Engineer: The target is a bacterial 4a-hydroxytetrahydrobiopterin dehydratase: MARNTKALSDSQIKKLAPTWRVKKKQLYKKFIFSNFSDALGFIVQIGVEAERLDHHPTIHNTYNKVEIYLSTHSINGLSTLDIKLADNIDNI

The starting minibinder is: SRLERAARRLLNFLRREGALDEVKVVEDAVAEFEAVRARGGSEKEKKKVVKKMVRSLVPYIISLGERDGAKAEEFIRLLIRLLVEILDN

Modelled complex:
């Protein structure tokens, strides 16, 4: 986990996580659900993926909206761990 | 195995709480996962088991949290441990 800490370029990020947006050195994606229960279930599943990688997101939740921010704080940027977590979240 | 231990711990919690409907949800999910693994099932199939199980248990998480936040925290910890073991096996 810690050994995979090389910063990715903007072009690499665009190729590897095309459905995520880059905001201030973070990957960002918004998910909208029918209700709070579905949003909460999604957050639990994100928790599972974060634990599998020992790499954890910032999560903002307002009712049925879940906003996810991914970054690698040790490099003040984005690494392959951010890409892997983004991919795992997309496949929930 | 780690999966068996995680399942046992979660089931023991639910039985102590008298949450018998939730015991059946967990037992059915573990049985479904075992069937998926036995036929060489994909990561996608394992994630489907996890997704279905989580959806079934969210109402219990909410109700337990309303009654006893410490128990809800313990339940969530045990649940995540089992779900990780399902996806890693």
């Amino acid at each position: 986990m810690a050994r995979n800490t090389k910063a990715l370029s903007d072009s690499q990020i665009k190729k590897l996580a095309p459905t995520w947006r880059v905001k201030k050195k973070q990957l960002y994606k918004k998910f909208i659900f029918s209700n709070f229960s579905d949003a909460l279930g999604f957050i639990v599943q994100i928790g599972v993926e974060a634990e599998r990688l020992d790499h954890h997101p910032t999560i903002h939740n307002t009712y049925n909206k879940v906003e996810i921010y991914l970054s690698t704080h040790s490099i003040n940027g984005l690494s392959t761990l951010d890409i892997k977590l983004a991919d795992n979240i997309d496949n929930i | 195995s780690r999966l068996e231990r995680a399942a046992r711990r979660l089931l023991n919690f639910l039985r102590r709480e008298g949450a018998l409907d939730e015991v059946k949800v967990v037992e059915d999910a573990v049985a479904e996962f075992e069937a998926v693994r036995a036929r060489g099932g994909s990561e996608k199939e394992k994630k489907k088991v996890v997704k279905k199980m989580v959806r079934s248990l969210v109402p219990y998480i909410i109700s337990l949290g309303e009654r006893d936040g410490a128990k809800a925290e313990e339940f969530i910890r045990l649940l995540i441990r089992l779900l990780v073991e399902i996806l890693d096996n």

Where do they meet?

Analyst: Binder helices 3 and 4 cover a mostly helical site, where the target's Leu40, Gly41, Val44 and Val48 form a nonpolar strip bordered by Ser37, Gln45, Glu49, Glu51 and Arg52. All structures and outcomes here are computed predictions, not laboratory measurements.

Engineer: Binder Ile80 rests against target Val48 and Glu51. What does isoleucine 80 to phenylalanine do?

Analyst: It is expected to reduce affinity, so the starting design remains the current lead. The mutant cannot be placed reliably on the target; the ring may be too bulky here.

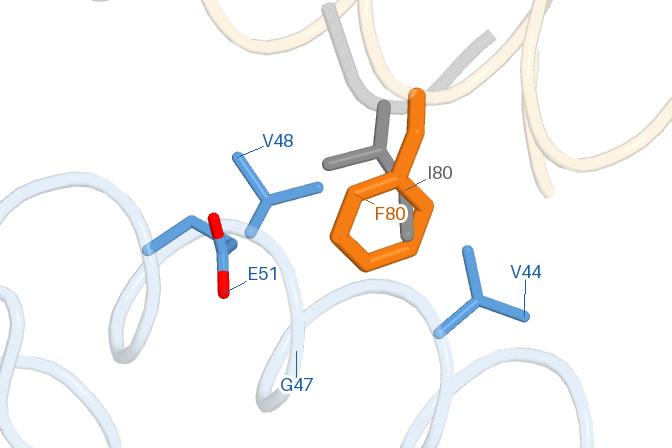
Isoleucine 80 to phenylalanine, with the old side chain gray, the new one orange, and target Val44, Gly47, Val48 and Glu51 blue. Each close-up shows one of several predicted models, with close polar atoms joined by dashes; some don't hold up in repeat predictions, and the text doesn't count them.

Engineer: How about lysine 51 to histidine with leucine 87 to arginine? The originals touch target Gln45 and Arg52, respectively.

Analyst: Predicted affinity holds steady, and neither is kept. The histidine hydrogen-bonds to Gln45. The arginine forms a salt bridge with target Glu49 while binder Lys47 loses its own, perhaps an even trade.

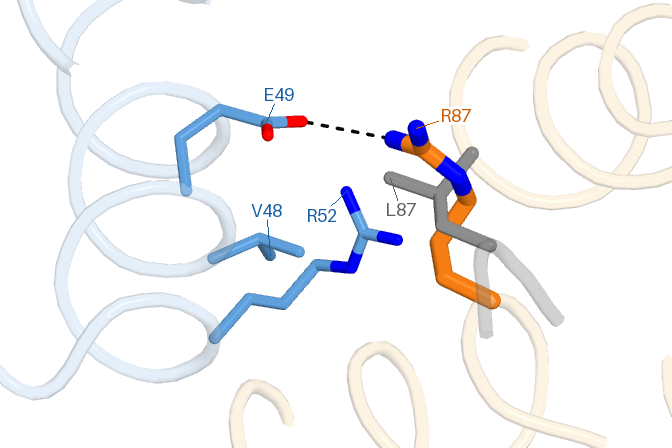
Leucine 87 to arginine, beside target Val48, Glu49 and Arg52.

Engineer: And leucine 87 to arginine alone, at that contact with target Arg52?

Analyst: Again, no real change in affinity is expected, so leucine stays. The arginine lies against Arg52 despite their like charges and again takes target Glu49 from binder Lys47. The histidine apparently makes little difference.

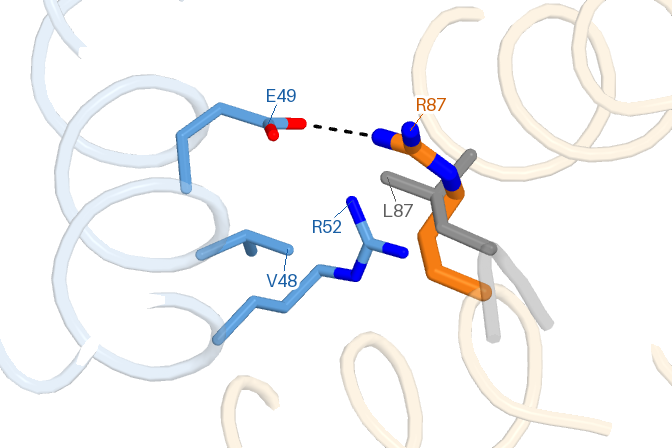
Leucine 87 to arginine, with target Val48, Glu49 and Arg52.

Engineer: Binder Lys47 pairs with target Glu49 near Arg52, and binder Val58 touches target Ser37. What of lysine 47 to threonine plus valine 58 to histidine?

Analyst: The pair is expected to reduce affinity sharply and is dropped. No dependable binding arrangement emerges. A lost charge pair or crowding at position 58 could be responsible.

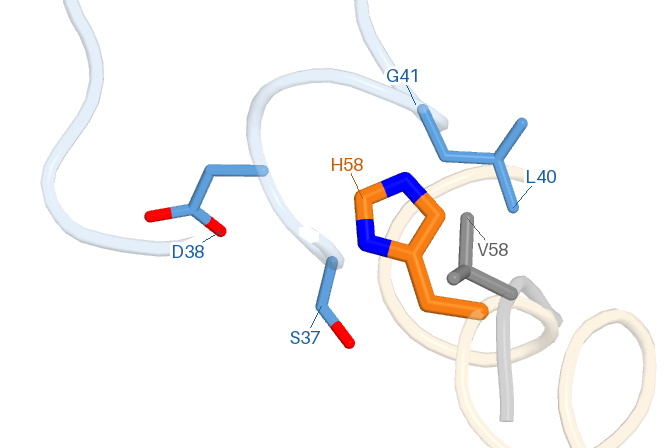
Valine 58 to histidine, near target Ser37, Asp38, Leu40 and Gly41.

Engineer: Take valine 54 to glutamine with leucine 87 to glutamate. The valine covers target Gly41, Val44 and Gln45, and the leucine meets target Arg52.

Analyst: A large loss of affinity is predicted, so the current lead stands. The mutant's placement is uncertain. Both mutations make nonpolar side chains polar, and either could be costly.

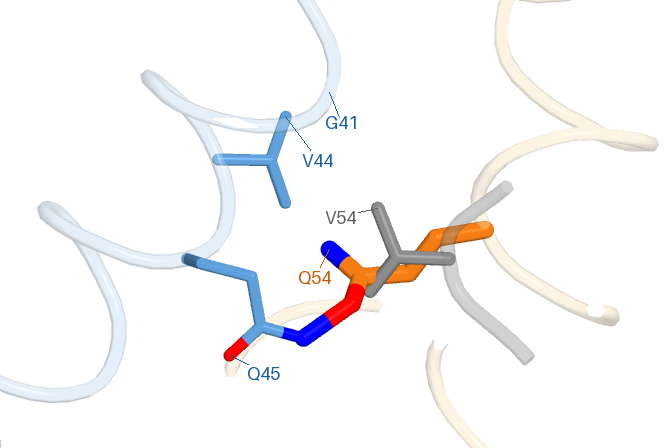
Valine 54 to glutamine, facing target Gly41, Val44 and Gln45.

Engineer: What if the leucine beside target Arg52 changes alone, leucine 87 to phenylalanine?

Analyst: That is expected to reduce affinity and is set aside. The modelled complex is too uncertain to read, but a rigid ring may fit poorly where leucine and flexible arginine manage.

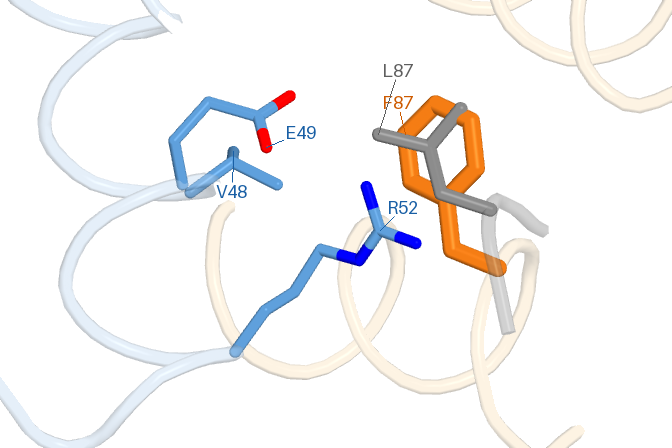
Leucine 87 to phenylalanine, beside target Val48, Glu49 and Arg52.

Engineer: Consider valine 58 to phenylalanine with leucine 87 to asparagine, at the contacts with target Ser37 and Arg52.

Analyst: Together they are expected to reduce affinity greatly, so neither carries forward. How this mutant sits is unclear. The ring may crowd the target helix, or asparagine may be too short and polar to replace leucine.

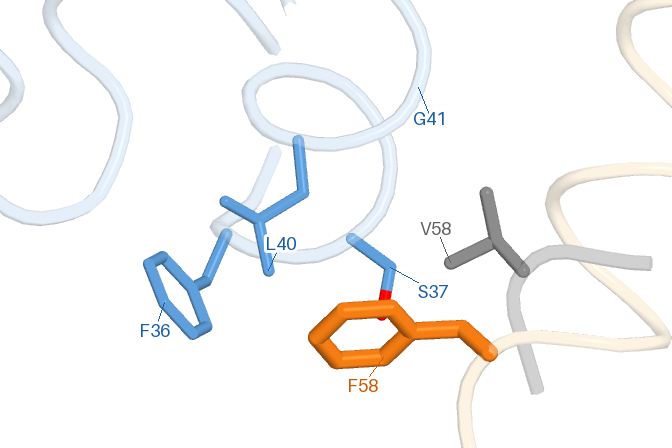
Valine 58 to phenylalanine, near target Phe36, Ser37, Leu40 and Gly41.

Engineer: And leucine 87 to aspartate, at the same Arg52 contact?

Analyst: Predicted affinity falls steeply, and leucine stays. There is no trustworthy structure to inspect. Although target Arg52 is positive, target Glu49 is also close and may repel a short acid that offers little nonpolar surface.

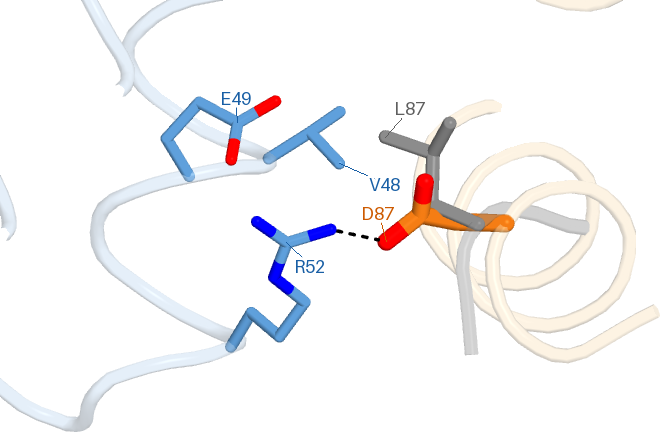
Leucine 87 to aspartate, with target Val48, Glu49 and Arg52.

Engineer: Binder Val58 touches target Ser37. What about valine 58 to threonine?

Analyst: Expected affinity is about level, so valine stays. Threonine touches target Ser37 and Leu40, while binder Lys47 loses its salt bridge. Threonine's valine-like shape probably makes it tolerable.

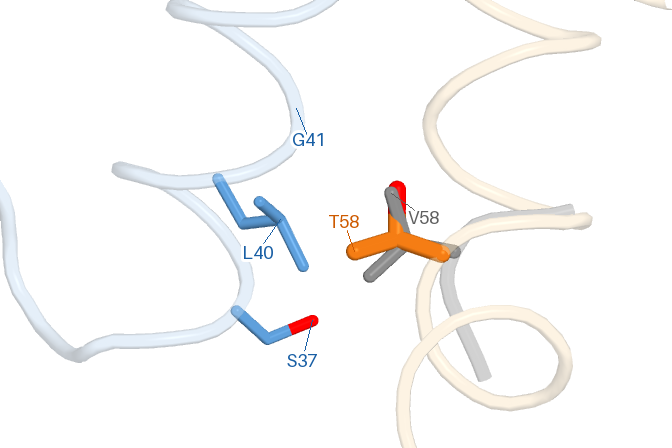
Valine 58 to threonine, facing target Ser37, Leu40 and Gly41.

Engineer: What happens with lysine 47 to arginine, where the lysine pairs with target Glu49?

Analyst: This mutation is expected to enhance affinity, and the mutant becomes the current lead. Arginine keeps the salt bridge and also reaches target Asn91, while binder Arg55 pairs with target Asp38. Arginine's broader charged tip likely adds contact at this edge of the site.

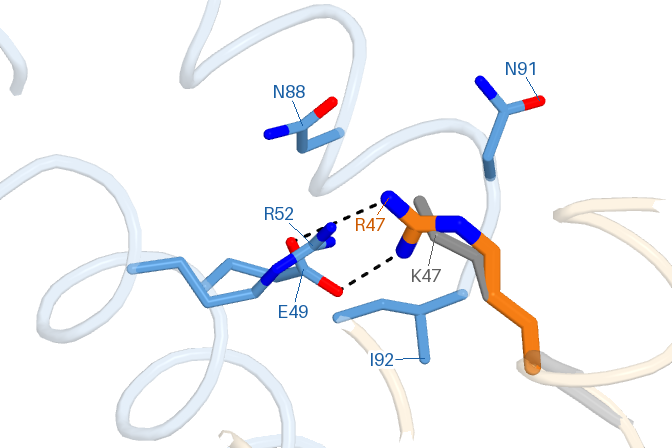
Lysine 47 to arginine, among target Glu49, Arg52, Asn88, Asn91 and Ile92.

Engineer: And arginine 47 to serine, at those contacts with target Glu49 and Asn91?

Analyst: Serine is expected to reduce affinity, so arginine stays. The new residue makes no lasting contact with the target, and binder Glu43 loses its salt bridge to target Arg52. Serine presumably lacks both the reach and the charge.

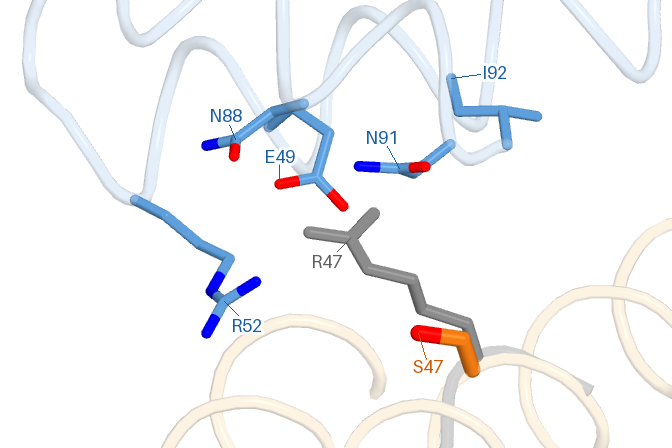
Arginine 47 to serine, with target Glu49, Arg52, Asn88, Asn91 and Ile92.

Engineer: Binder Glu43 pairs with target Arg52, and binder Leu83 leans on target Val48. What of glutamate 43 to leucine plus leucine 83 to glycine?

Analyst: The pair is expected to enhance affinity, and both join the current lead. Each new residue only grazes its old partner, which hardly explains the gain. However, binder Arg55 now touches target Gly41 and hydrogen-bonds to Gln45, and binder Ile80 reaches target Gly47. The helices may settle differently, though neither mutation can be credited alone.

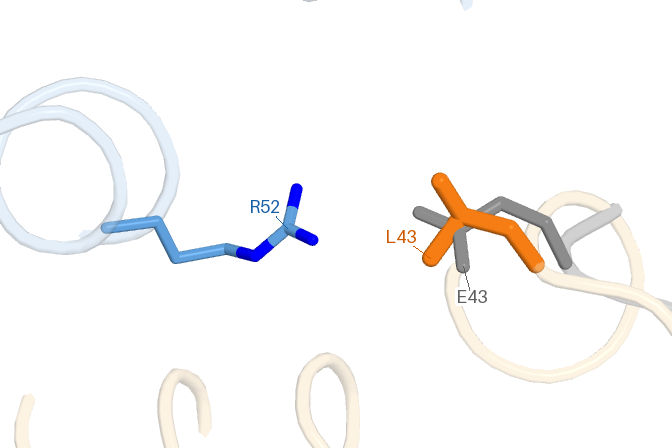
Glutamate 43 to leucine, near target Arg52.

Engineer: Take valine 54 to isoleucine with arginine 55 to asparagine. Both originals contact target Gly41 and Gln45, and the valine also meets Val44.

Analyst: Predicted affinity rises, making this mutant the current lead. Isoleucine covers the same residues as valine, and asparagine keeps the hydrogen bond to Gln45 while leaving Gly41. Fuller packing or a shorter, less mobile hydrogen-bonding side chain might help.

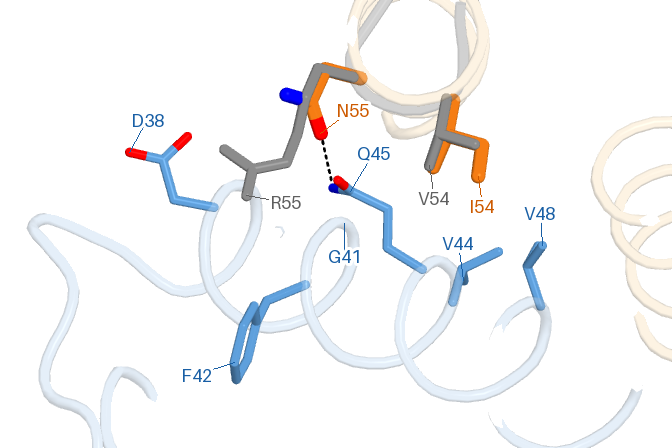
Valine 54 to isoleucine and arginine 55 to asparagine, facing target Asp38, Gly41, Phe42, Val44, Gln45 and Val48.

Engineer: How about aspartate 28 to serine with arginine 37 to histidine? Both lie on binder helix 2, without sustained target contact.

Analyst: Affinity is expected to stay much the same, and neither is kept. The replacements do not engage the target either, which is probably why.

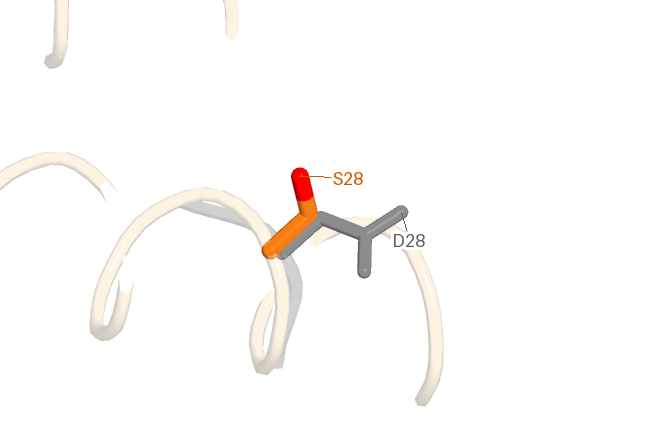
Aspartate 28 to serine, with no target residue near enough to draw.

Engineer: In the current lead, Leu87 touches target Val48 and Arg52. What does leucine 87 to phenylalanine do here?

Analyst: It is expected to reduce affinity severely, so leucine remains. The ring touches the same residues, but binder Asp88 loses its salt bridge to target Arg52, and binder Arg47 its hydrogen bond to target Asn88. The extra bulk seems to disturb neighboring polar contacts.

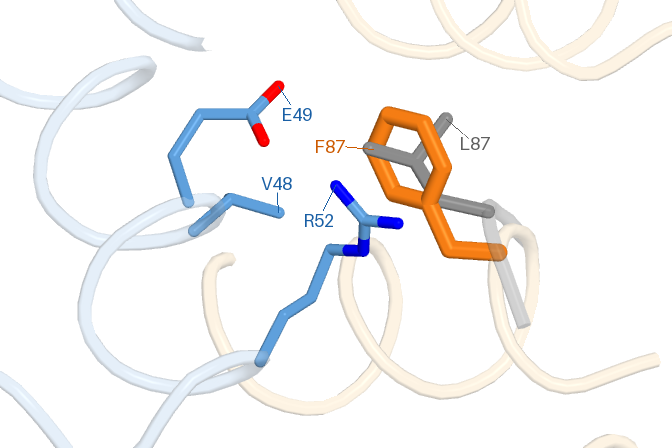
Leucine 87 to phenylalanine, against target Val48, Glu49 and Arg52.

Engineer: What about alanine 6 to serine with isoleucine 54 to valine? The alanine, on helix 1, has no regular target partner; the isoleucine covers target Gly41, Val44 and Gln45.

Analyst: Little change in affinity is predicted, and the current lead stands. Serine stays out of the interface and valine covers the same patch, though binder Asn55 loses its hydrogen bond. Either branched side chain appears adequate at position 54, so isoleucine alone may not explain the earlier gain.

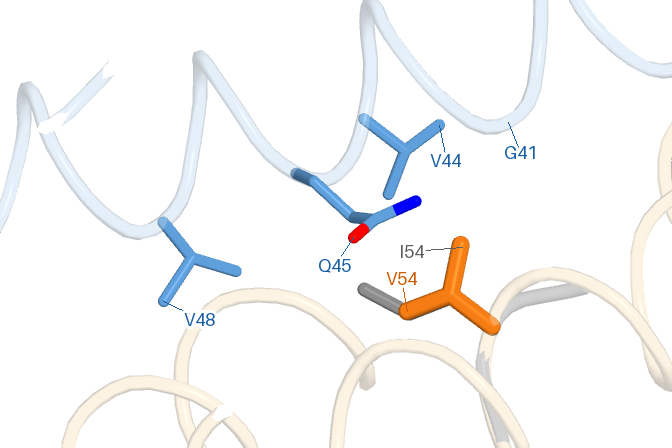
Isoleucine 54 to valine, facing target Gly41, Val44, Gln45 and Val48.

Engineer: Binder Lys51 lies against target Gln45, and binder Arg81 pairs with target Glu51. What of lysine 51 to glutamate plus arginine 81 to tyrosine?

Analyst: That combination is expected to reduce affinity greatly and is dropped. Glutamate still touches Gln45, but tyrosine only brushes Glu51, and binder Asn55 loses its hydrogen bond. Removing positive charge near the target's glutamates is a plausible cause, though the mutations' shares are unknown.

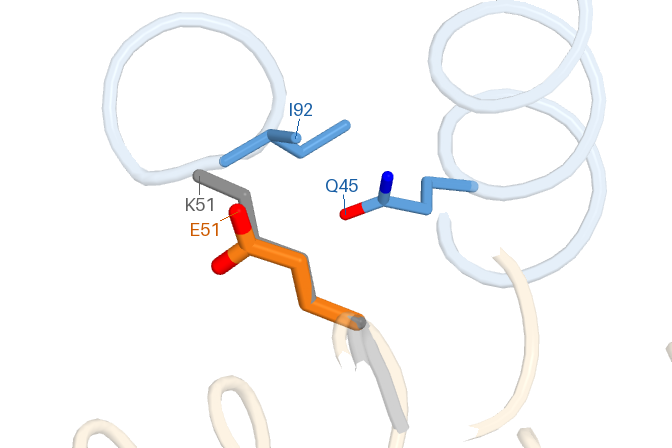
Lysine 51 to glutamate, near target Gln45 and Ile92.

Engineer: Which design comes out best overall?

Analyst: The one carrying Leu43, Arg47, Ile54, Asn55 and Gly83. Its interface is confidently modelled, and its predicted affinity is far above that of the start: SRLERAARRLLNFLRREGALDEVKVVEDAVAEFEAVRARGGSLKEKRKVVKKMINSLVPYIISLGERDGAKAEEFIRLLIRLGVEILDN

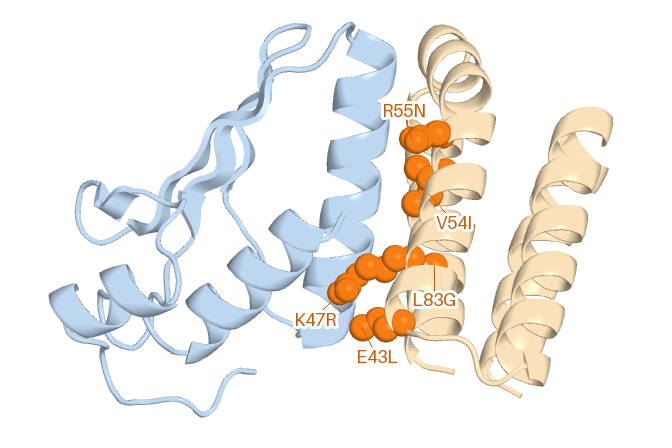
The whole final complex, with the target pale blue, the binder pale orange, and side chains that differ from the start as orange spheres.

Engineer: So what does this target want from a binder?

Analyst: The predictions favor aliphatic side chains along the target's nonpolar strip: isoleucine or valine at binder position 54, compact valine at 58 (where threonine also serves), and Ile62, Ile80, Val84 and Leu87. Around them, they favor matched polar partners: binder Arg47 for target Glu49, Asn88 and Asn91, binder Lys51 and Asn55 for target Gln45, binder Arg81 for target Glu51, and binder Asp88 for target Arg52. Positions 62, 84 and 88 are supported only by modelled contacts, and binder Leu43 and Gly83 only as a pair.

They disfavor phenylalanine at 80 or 87, aspartate at 87 and serine at 47. Less certainly, since these mutations come in pairs, they also argue against rings at 58, glutamine at 54, and giving up the positive charges at 51 and 81.